Researcher: This site on a cupin type-2 domain-containing protein from Anaerolineae mixes hydrophobic side chains, both kinds of charge and exposed loop backbone. How can an antibody Fv cover the greasy parts while satisfying the polar ones?

The target: MKESEVMIKTETVRVRIMSLEPRETADWHYHTEVTDDIFCLTGTIMVRMKEPDEAVELTPGKRCRIKPRRTHQLENPDEETATYLLIQGVGKYDFNVAGI

The starting Fv: VH: QVQLTESGPGLVAPSQSLSITCTVSGFKLSSSVMHWVRQPPGKGLEWLVVINFYGDEVYNSALKSRLSISKDNSKSQVFLKMNSLQTDDTAMYYCARFNPEAYWGQGTTLTVSS VL: DIELTQSPATLSVTPGDSVSLSCRASQSIENNLHWYQQKSHESPRLLIKYVSTSASGIPSRFSGSGSGTDFTLSINSVETEDFGMYFCQQTIGQALTFGGGTKLEIK

Co-folded model of the target and the binder:
């Protein structure tokens, strides 16, 4: 997974373009304060969430919002590079790996 | 099976720079959160730095000016660099993954001596 | 940064004794507290994750309790293989931290 461009980075908001290679994942994690807004730009992004279990496929122009403390995973299920706009805020950014 | 293996120079003179490599197998580095931790002889564990799968880096605030972390996902390698080494940087250096399960490398010893 | 303070620094016991090791956080870490054992010349070994959940393969004589800022590792009926260092670790903050350790030794 690669950060292709940092558009905004403040104490409470992060906006960046991310790149997922074929079959690459952002594994199960959550944030305690920020909301994740994920906008697919190219390719396909599979977003999986827990409590409740939910799966959303994002194609270009589609969006998924993930509330604070909701454990989620992103995956590129395809053989082509996928890119997405990631908006994280408002709140203090943290990163918590969920792996139980 | 998960393996983490550190390799480094062993002995380095003061004021020089350290470069240590962690090679991983049994999991995808590109999807993982990786840490460096050190332990001076006879002392406790000191967390140094983390790199996550977004590429975010968070450093121990006391050492931030001297540390950098990077990785090469295609080679399954994580790199630690530390500048301006002093004798009190002598320690065992570990790479680790703490979630979903805790995995530690065997460590590599760095001695900073003339 | 979140500091973890472990006490006592050293605990001298006879095999068969039961002991408690303390870890105190400088601010609430909720349940994000883990315990490690480290024997001489070895990498740390996870014992307890998330305050009270045993890691795979850990003997039942090890248990954890606490919440917020005050945490305890209990070893019921210490065995000779249990002597070594014990560290707590917090994982809620951006900068992870370890406690200074408690040495469990025979006497």
């Amino acid at each position: 997974m690669k950060e292709s461009e940092v558009m905004i980075k403040t104490e409470t908001v992060r906006v960046r373009i991310m790149s997922l290679e074929p079959r690459e994942t952002a594994d199960w994690h959550y944030h305690t304060e920020v909301t994740d807004d994920i906008f697919c730009l190219t390719g396909t992004i599979m977003v999986r969430m827990k409590e409740p279990d939910e799966a959303v496929e994002l194609t270009p122009g589609k969006r998924c919002r993930i509330k604070p403390r909701r454990t989620h995973q992103l995956e590129n299920p395809d053989e082509e590079t996928a890119t997405y706009l990631l908006i994280q805020g408002v709140g203090k950014y943290d990163f918590n790996v969920a792996g139980i | 099976q998960v393996q983490l293996t550190e390799s480094g120079p062993g002995l380095v003179a003061p004021s020089q720079s350290l470069s240590i490599t962690c090679t991983v197998s049994g999991f995808k580095l590109s999807s993982s959160v990786m840490h460096w931790v050190r332990q001076p002889p006879g002392k406790g564990l000191e967390w140094l730095v983390v790199i996550n799968f977004y590429g975010d880096e968070v450093y121990n605030s006391a050492l931030k000016s001297r540390l950098s972390i990077s990785k090469d996902n295609s080679k399954s390698q994580v790199f630690l660099k530390m500048n301006s080494l002093q004798t009190d940087d002598t320690a065992m250096y570990y790479c680790a993954r703490f979630n979903p399960e805790a995995y530690w490398g065997q460590g590599t010893t760095l001695t900073v001596s003339s | 940064d979140i500091e973890l303070t472990q006490s006592p620094a050293t605990l001298s016991v006879t095999p068969g004794d039961s002991v408690s090791l303390s870890c105190r956080a400088s601010q609430s870490i909720e349940n994000n507290l883990h315990w490690y054992q480290q024997k001489s010349h070895e990498s740390p070994r996870l014992l307890i994750k998330y305050v009270s959940t045993s890691a795979s393969g850990i003997p039942s004589r090890f248990s954890g309790s606490g919440s917020g800022t005050d945490f305890t590792l209990s070893i019921n009926s210490v065995e000779t293989e249990d002597f070594g260092m014990y560290f707590c670790q917090q994982t809620i903050g951006q900068a992870l931290t370890f406690g200074g350790g408690t040495k469990l030794e025979i006497k």

Modeller: Every structure and effect here comes from a model that predicts and rates the interface, not from measurement. Numbering is sequential along each chain. Binder residues carry VH or VL, and unlabelled ones are the target's. Each mutant is compared with the template, the best design so far.

Researcher: VL Tyr50 rests against target Ile100. Does VL p.Tyr50Pro outperform the template?

Modeller: No, they are predicted to perform alike. Proline meets Gly99, while new contacts from VH Asn99 to Ala98 and VL Gln94 to Asp94 may offset the lost ring.

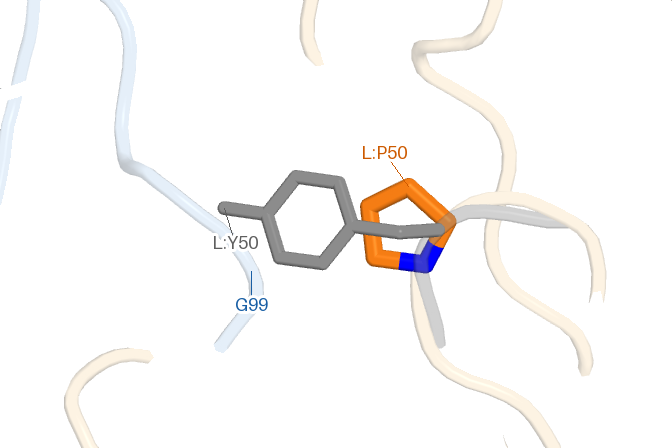
VL p.Tyr50Pro near Gly99, with the old side chain gray, the new one orange and target residues blue. In every panel, a dashed line is a polar contact in that particular model; the text goes by what most predictions agree on, which may be fewer bonds.

Researcher: VH Val33 touches Phe95 and Val97. Would the Fv bind better or worse after VH p.Val33Leu?

Modeller: Neither, predicted binding is similar. Leucine touches the same pair, so its extra carbon seems to add little.

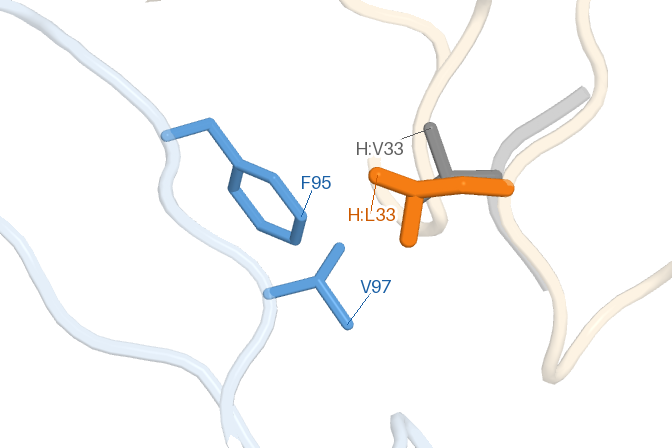
VH p.Val33Leu beside target Phe95 and Val97.

Researcher: VH Asp56 sits near like-charged Glu3, forms salt bridges with Arg14 and Arg16, and hydrogen-bonds to Tyr93. Does VH p.Asp56Pro improve binding?

Modeller: No, predicted binding is far worse, and the Fv cannot be placed reliably. Proline removes the charge that pairs with the arginines and may also distort CDR-H2.

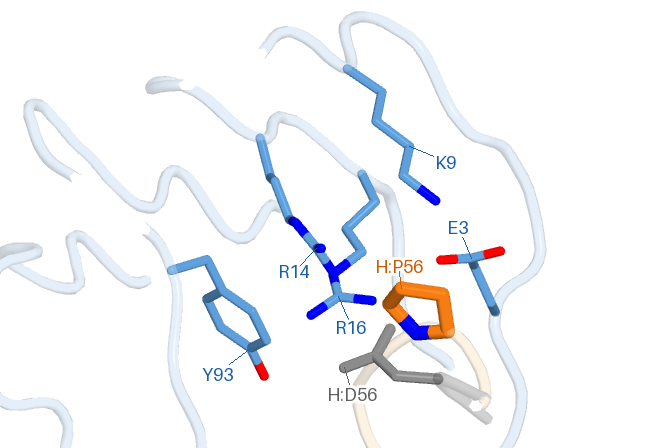
VH p.Asp56Pro overlaid on the template pose, with target Glu3, Arg14, Arg16 and Tyr93.

Researcher: Neither VH Glu101 nor VL Gln94 contacts the target consistently. Does VH p.Glu101Gly/VL p.Gln94Ser bring about stronger binding?

Modeller: Yes, stronger binding is predicted, and this becomes the template. Glycine makes a backbone-to-backbone hydrogen bond with Gly99, and serine bonds to the Phe95 backbone. Smaller residues may let this target loop approach, though neither mutation can be credited alone.

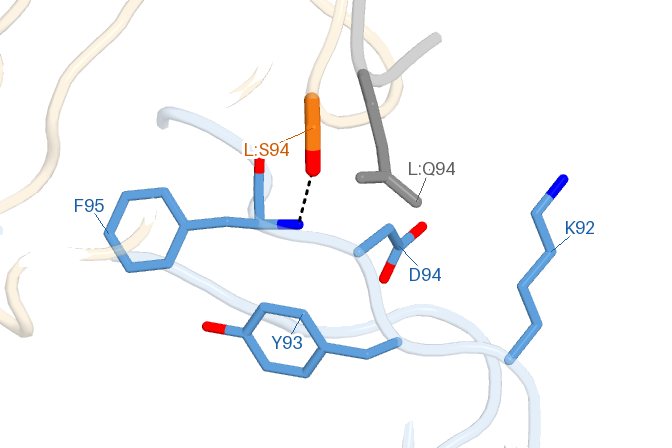
VL p.Gln94Ser beside target Tyr93, Asp94 and Phe95.

Researcher: VH Phe53 lies against Met1, Ala26, Asp27, His29 and Phe95. I need a binder at least as good as the template. Does VH p.Phe53His clear that bar?

Modeller: Yes, it is predicted to match the template, which stays. Histidine keeps those contacts except Asp27, suggesting that another flat ring can serve.

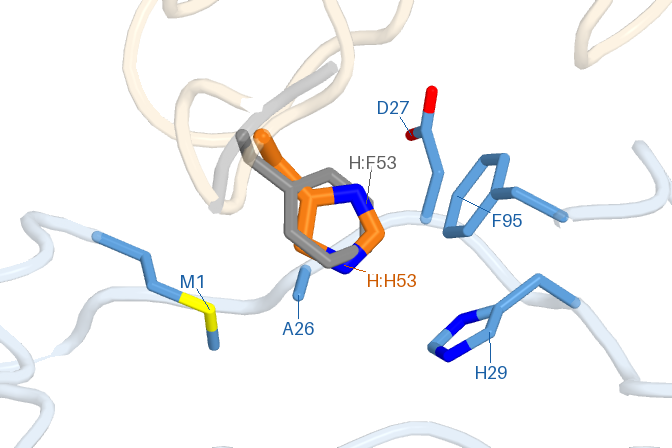
VH p.Phe53His among target Met1, Ala26, Asp27, His29 and Phe95.

Researcher: VH Ser31 touches Glu24 and hydrogen-bonds to the backbones of Thr25 and Asp27. Does VH p.Ser31Asp outperform the template?

Modeller: No, it is predicted to underperform badly, with no dependable binding geometry. A carboxylate between Glu24 and Asp27 is probably repelled.

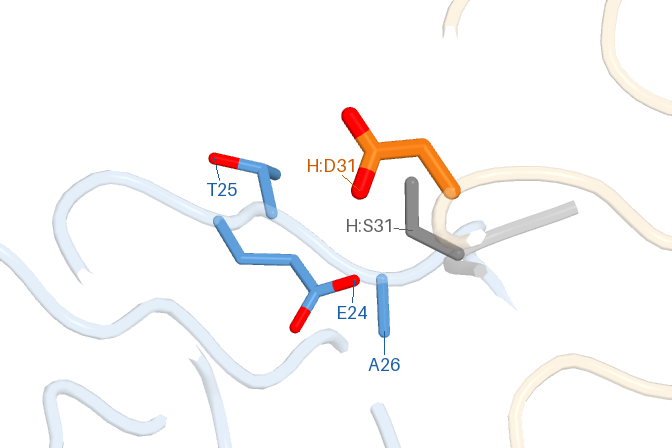
VH p.Ser31Asp overlaid on the template pose, with target Glu24, Thr25 and Ala26.

Researcher: The VL Gly93 backbone hydrogen-bonds to Asn96. Would binding be better or worse after VL p.Gly93Ser?

Modeller: Worse, the prediction suggests. Serine only grazes Asn96, so the likely cost is a hydrogen bond lost without replacement.

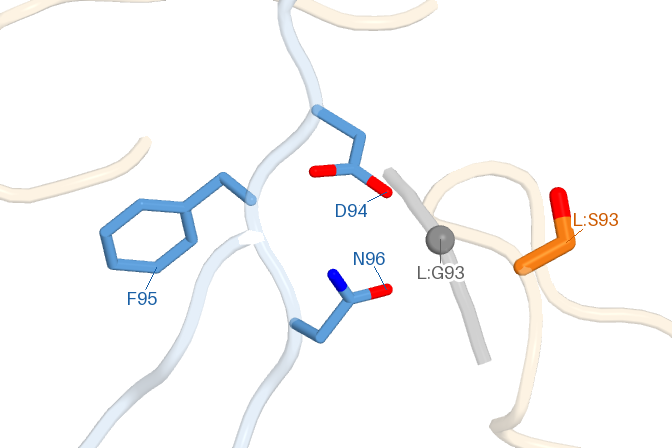
VL p.Gly93Ser near target Asp94, Phe95 and Asn96.

Researcher: VL Tyr50 now bonds to the backbones of Gly99 and Ile100, besides leaning on Ile100. Does VL p.Tyr50Val improve binding?

Modeller: No, it makes predicted binding worse. Valine touches only Gly99, and the contacts of VH Asn99 with Asp27, VH Gly101 with Gly99 and VL His34 with Ile100 disappear. Proline's earlier tolerance may reflect a template in which tyrosine lacks those hydrogen bonds.

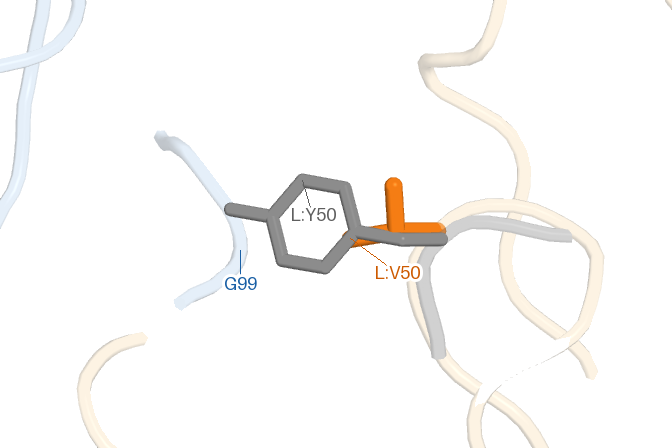
VL p.Tyr50Val near target Gly99, with the template overlaid on the mutant pose.

Researcher: VH Val58 has no lasting target contact. Does VH p.Val58Phe bring about stronger binding?

Modeller: Yes, modelled binding strengthens, and the mutation is carried forward. The ring reaches Tyr93 and Phe95, probably covering aromatic surface beyond valine's reach. VH Tyr54 also gains contact with His29, although VH Gly101 loses its bond to Gly99.

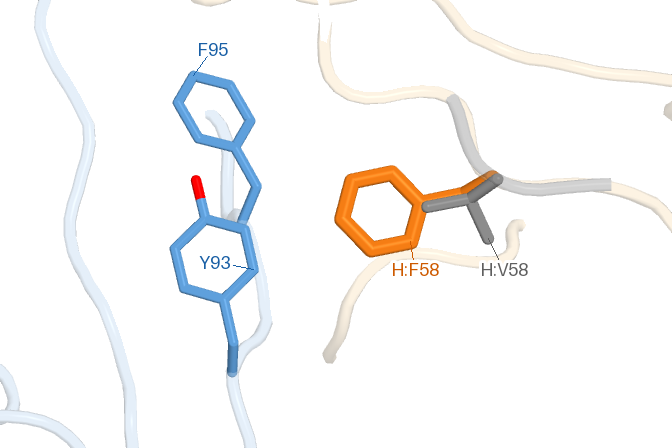
VH p.Val58Phe beside target Tyr93 and Phe95.

Researcher: VH Val33 meets Phe95 and Val97, while VH Phe53 meets Met1, Ala26, Asp27, His29 and Phe95. Is VH p.Val33Lys/VH p.Phe53Asp at least as good as the template?

Modeller: No, it falls far short in the prediction, with no trustworthy pose. Burying charges around Phe95 is probably costly, but either mutation or both could be responsible.

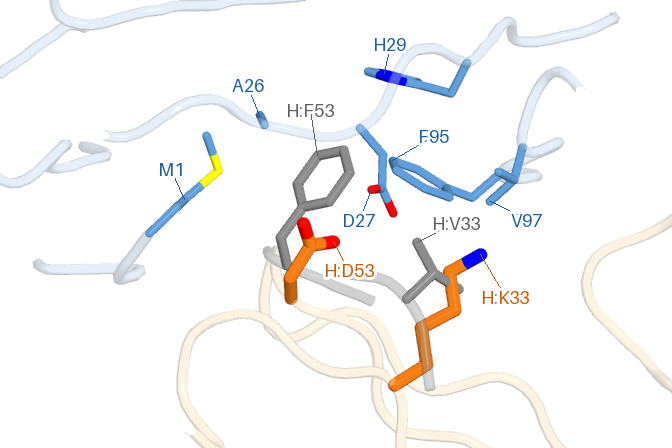
VH p.Val33Lys/VH p.Phe53Asp among target Met1, Asp27, His29, Phe95 and Val97.

Researcher: VH Pro100 just brushes Gly99. Does VH p.Pro100Asp outperform the template?

Modeller: Yes, it is predicted to, and becomes the new template. Its backbone hydrogen-bonds to that of Gly99. VH Ser31 gains contact with Glu24 and Ala26, and the VH Val33 backbone bonds to Asp27, while VH Tyr54 leaves His29. The benefit may come from freeing the backbone, since proline is rigid and lacks an amide hydrogen.

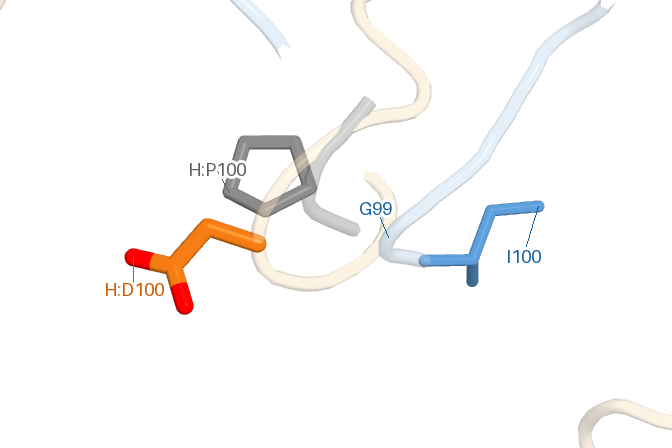
VH p.Pro100Asp beside target Gly99 and Ile100.

Researcher: Framework residue VL Lys49 touches Ile100 and bonds to its backbone. Would binding be better or worse after VL p.Lys49Phe?

Modeller: Worse, as modelled. Phenylalanine still touches Ile100 but cannot donate that hydrogen bond, and VL Tyr50 loses its hold on Ile100. The end of the target chain seems to prefer a polar partner.

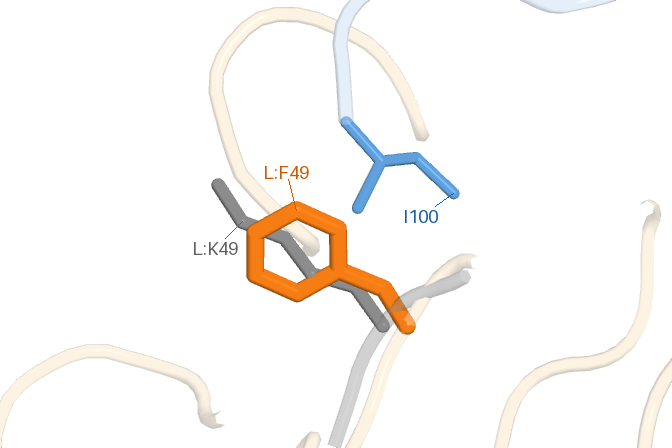
VL p.Lys49Phe beside target Ile100.

Researcher: VH Asn99 hydrogen-bonds to Asp27 and the Trp28 backbone, and VL Gly93 to Asn96. Does VH p.Asn99Leu/VL p.Gly93Tyr improve binding?

Modeller: No, the predicted effect is roughly neutral. Leucine lies against Asp27, Trp28 and Gly99, while tyrosine touches Thr32 and bonds to Arg69. Hydrogen bonds to Tyr30, Tyr93 and Asn96 appear elsewhere, so gains may balance losses.

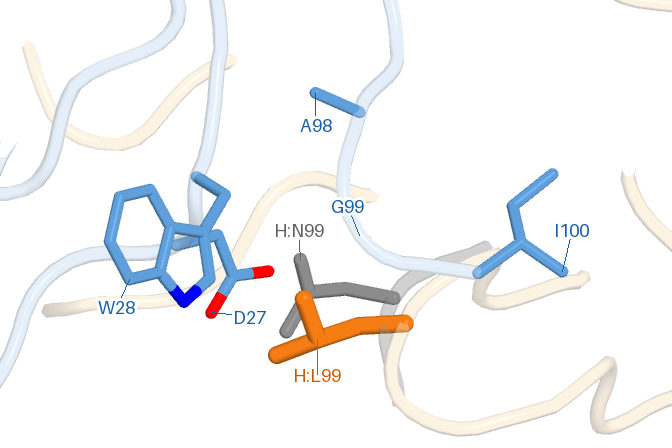
VH p.Asn99Leu near target Asp27, Trp28 and Gly99.

Researcher: VL Glu30 forms a salt bridge with Arg69. Does VL p.Glu30Asp bring about stronger binding?

Modeller: No, computed binding matches the template's. The shorter acid scarcely reaches Arg69, suggesting that this bridge contributes little.

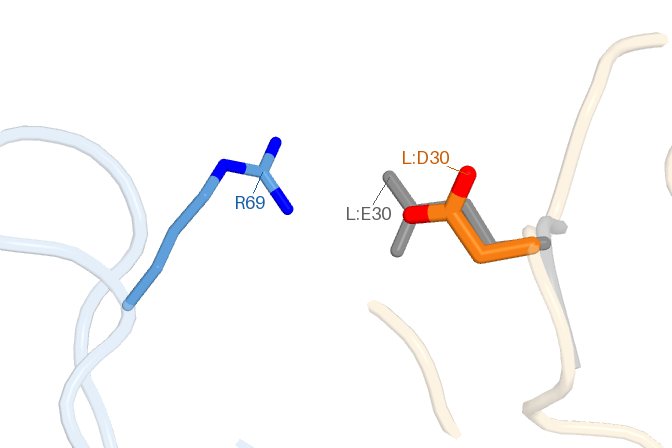
VL p.Glu30Asp near target Arg69.

Researcher: VH Val33 now touches Asp27 and Phe95, with its backbone bonded to Asp27. I need binding no weaker than the template's. Does VH p.Val33Thr clear that bar?

Modeller: Yes, a match is predicted, so the template stays. Threonine keeps the backbone bond and the Phe95 contact, probably because it shares valine's shape.

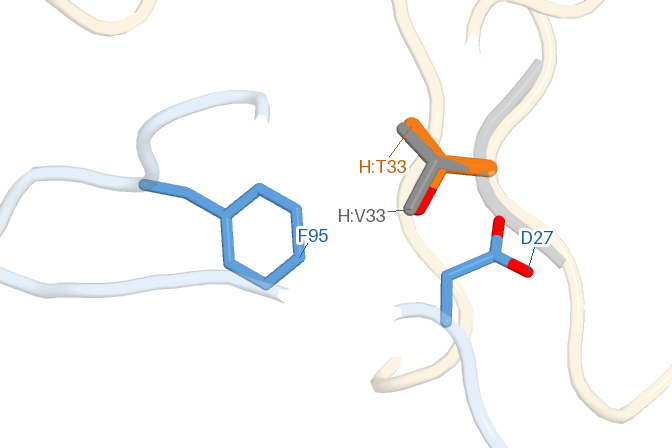
VH p.Val33Thr beside target Asp27 and Phe95.

Researcher: VH Ser32 makes only glancing contact with Asp27. Does VH p.Ser32Arg outperform the template?

Modeller: No, they are expected to perform alike. Arginine forms a salt bridge with Asp27 and bonds to the Thr25 backbone. However, VH Ser30 and VH Ser31 rearrange their contacts, giving up a backbone bond to Met1, which may cancel the gain.

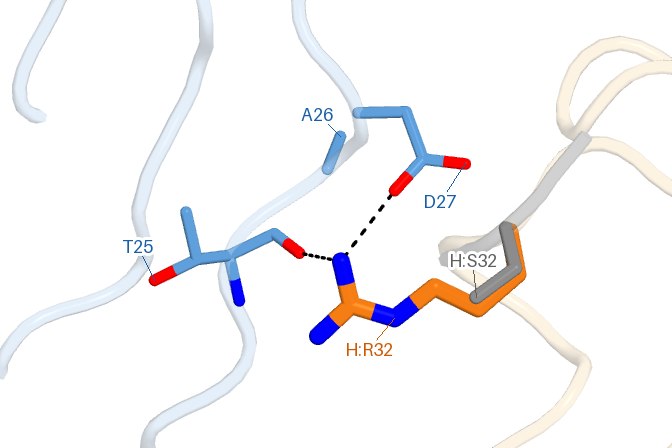
VH p.Ser32Arg near target Thr25, Ala26 and Asp27.

Researcher: VL Glu30 pairs with Arg69, and VL His34 rests on Ile100. Would binding be better or worse after VL p.Glu30Ala/VL p.His34Trp?

Modeller: Far worse, by prediction. Neither new residue holds a target contact, and CDR-H3 loses contacts with Asp27, Gly99 and Ile100. Since the salt bridge seems dispensable, crowding by tryptophan is plausible, but no mutant isolates it.

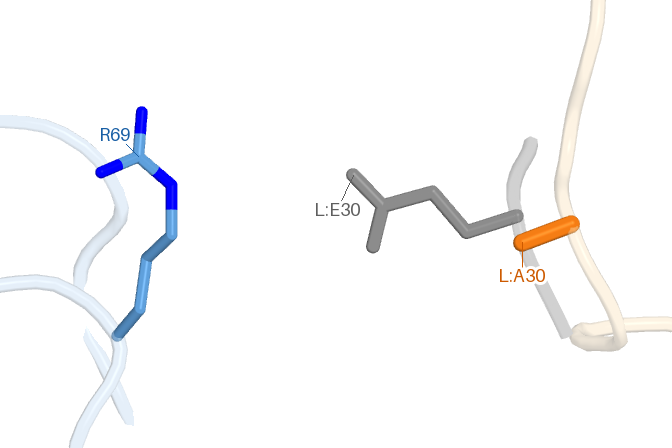
VL p.Glu30Ala near target Arg69.

Researcher: VH Val33 still sits against Asp27 and Phe95. Does VH p.Val33His improve binding?

Modeller: No, it makes predicted binding worse. Histidine keeps those contacts and adds a hydrogen bond to Asp27, but VL Thr91 loses touch with Val97. The ring may fit less easily than valine, leucine or threonine, though the contacts do not fully explain the result.

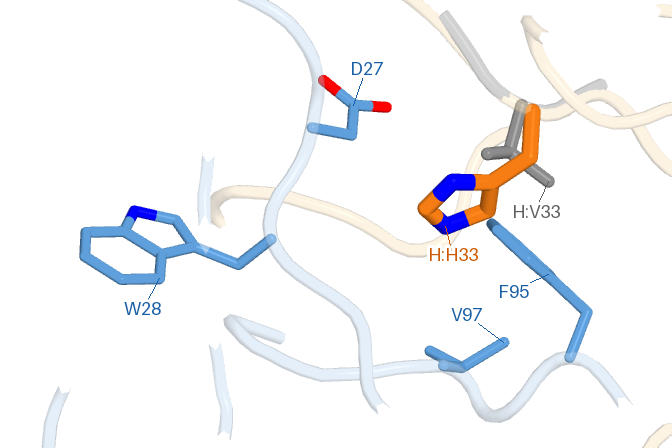
VH p.Val33His among target Asp27, Trp28, Phe95 and Val97.

Researcher: Which design is best overall?

Modeller: The one carrying VH p.Val58Phe/VH p.Pro100Asp/VH p.Glu101Gly/VL p.Gln94Ser. It is predicted to bind far better than the starting Fv, with a confidently modelled interface.

Its sequence: VH: QVQLTESGPGLVAPSQSLSITCTVSGFKLSSSVMHWVRQPPGKGLEWLVVINFYGDEFYNSALKSRLSISKDNSKSQVFLKMNSLQTDDTAMYYCARFNDGAYWGQGTTLTVSS VL: DIELTQSPATLSVTPGDSVSLSCRASQSIENNLHWYQQKSHESPRLLIKYVSTSASGIPSRFSGSGSGTDFTLSINSVETEDFGMYFCQQTIGSALTFGGGTKLEIK

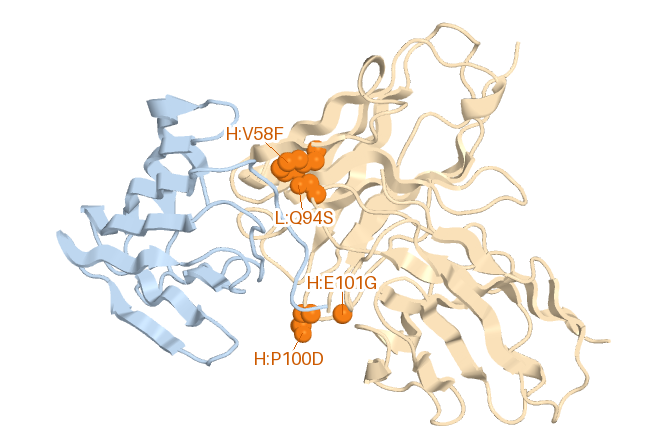
The final complex, with the target pale blue, the binder pale orange and side chains that differ from the start as orange spheres.

Researcher: What does this target want from a binder?

Modeller: The predictions favor aromatic rings at VH 53, 54 and 58 around Phe95, with an uncharged, non-aromatic residue at VH 33 and an acid at VH 56 facing Arg14 and Arg16. They also favor hydrogen bonds along the target's tail from Phe95 to Ile100. These come from small residues at VL 93 and 94, an available backbone at VH 100, and donors such as VL Lys49 and VL Tyr50. VH 31 appears to suit a small, neutral, polar side chain.

They argue against an acid at VH 31, proline at VH 56 or 100, and removing bonds to the tail without compensation. Less certainly, because the evidence comes from paired mutations, they discourage charges at VH 33 and 53 and bulk at VL 34.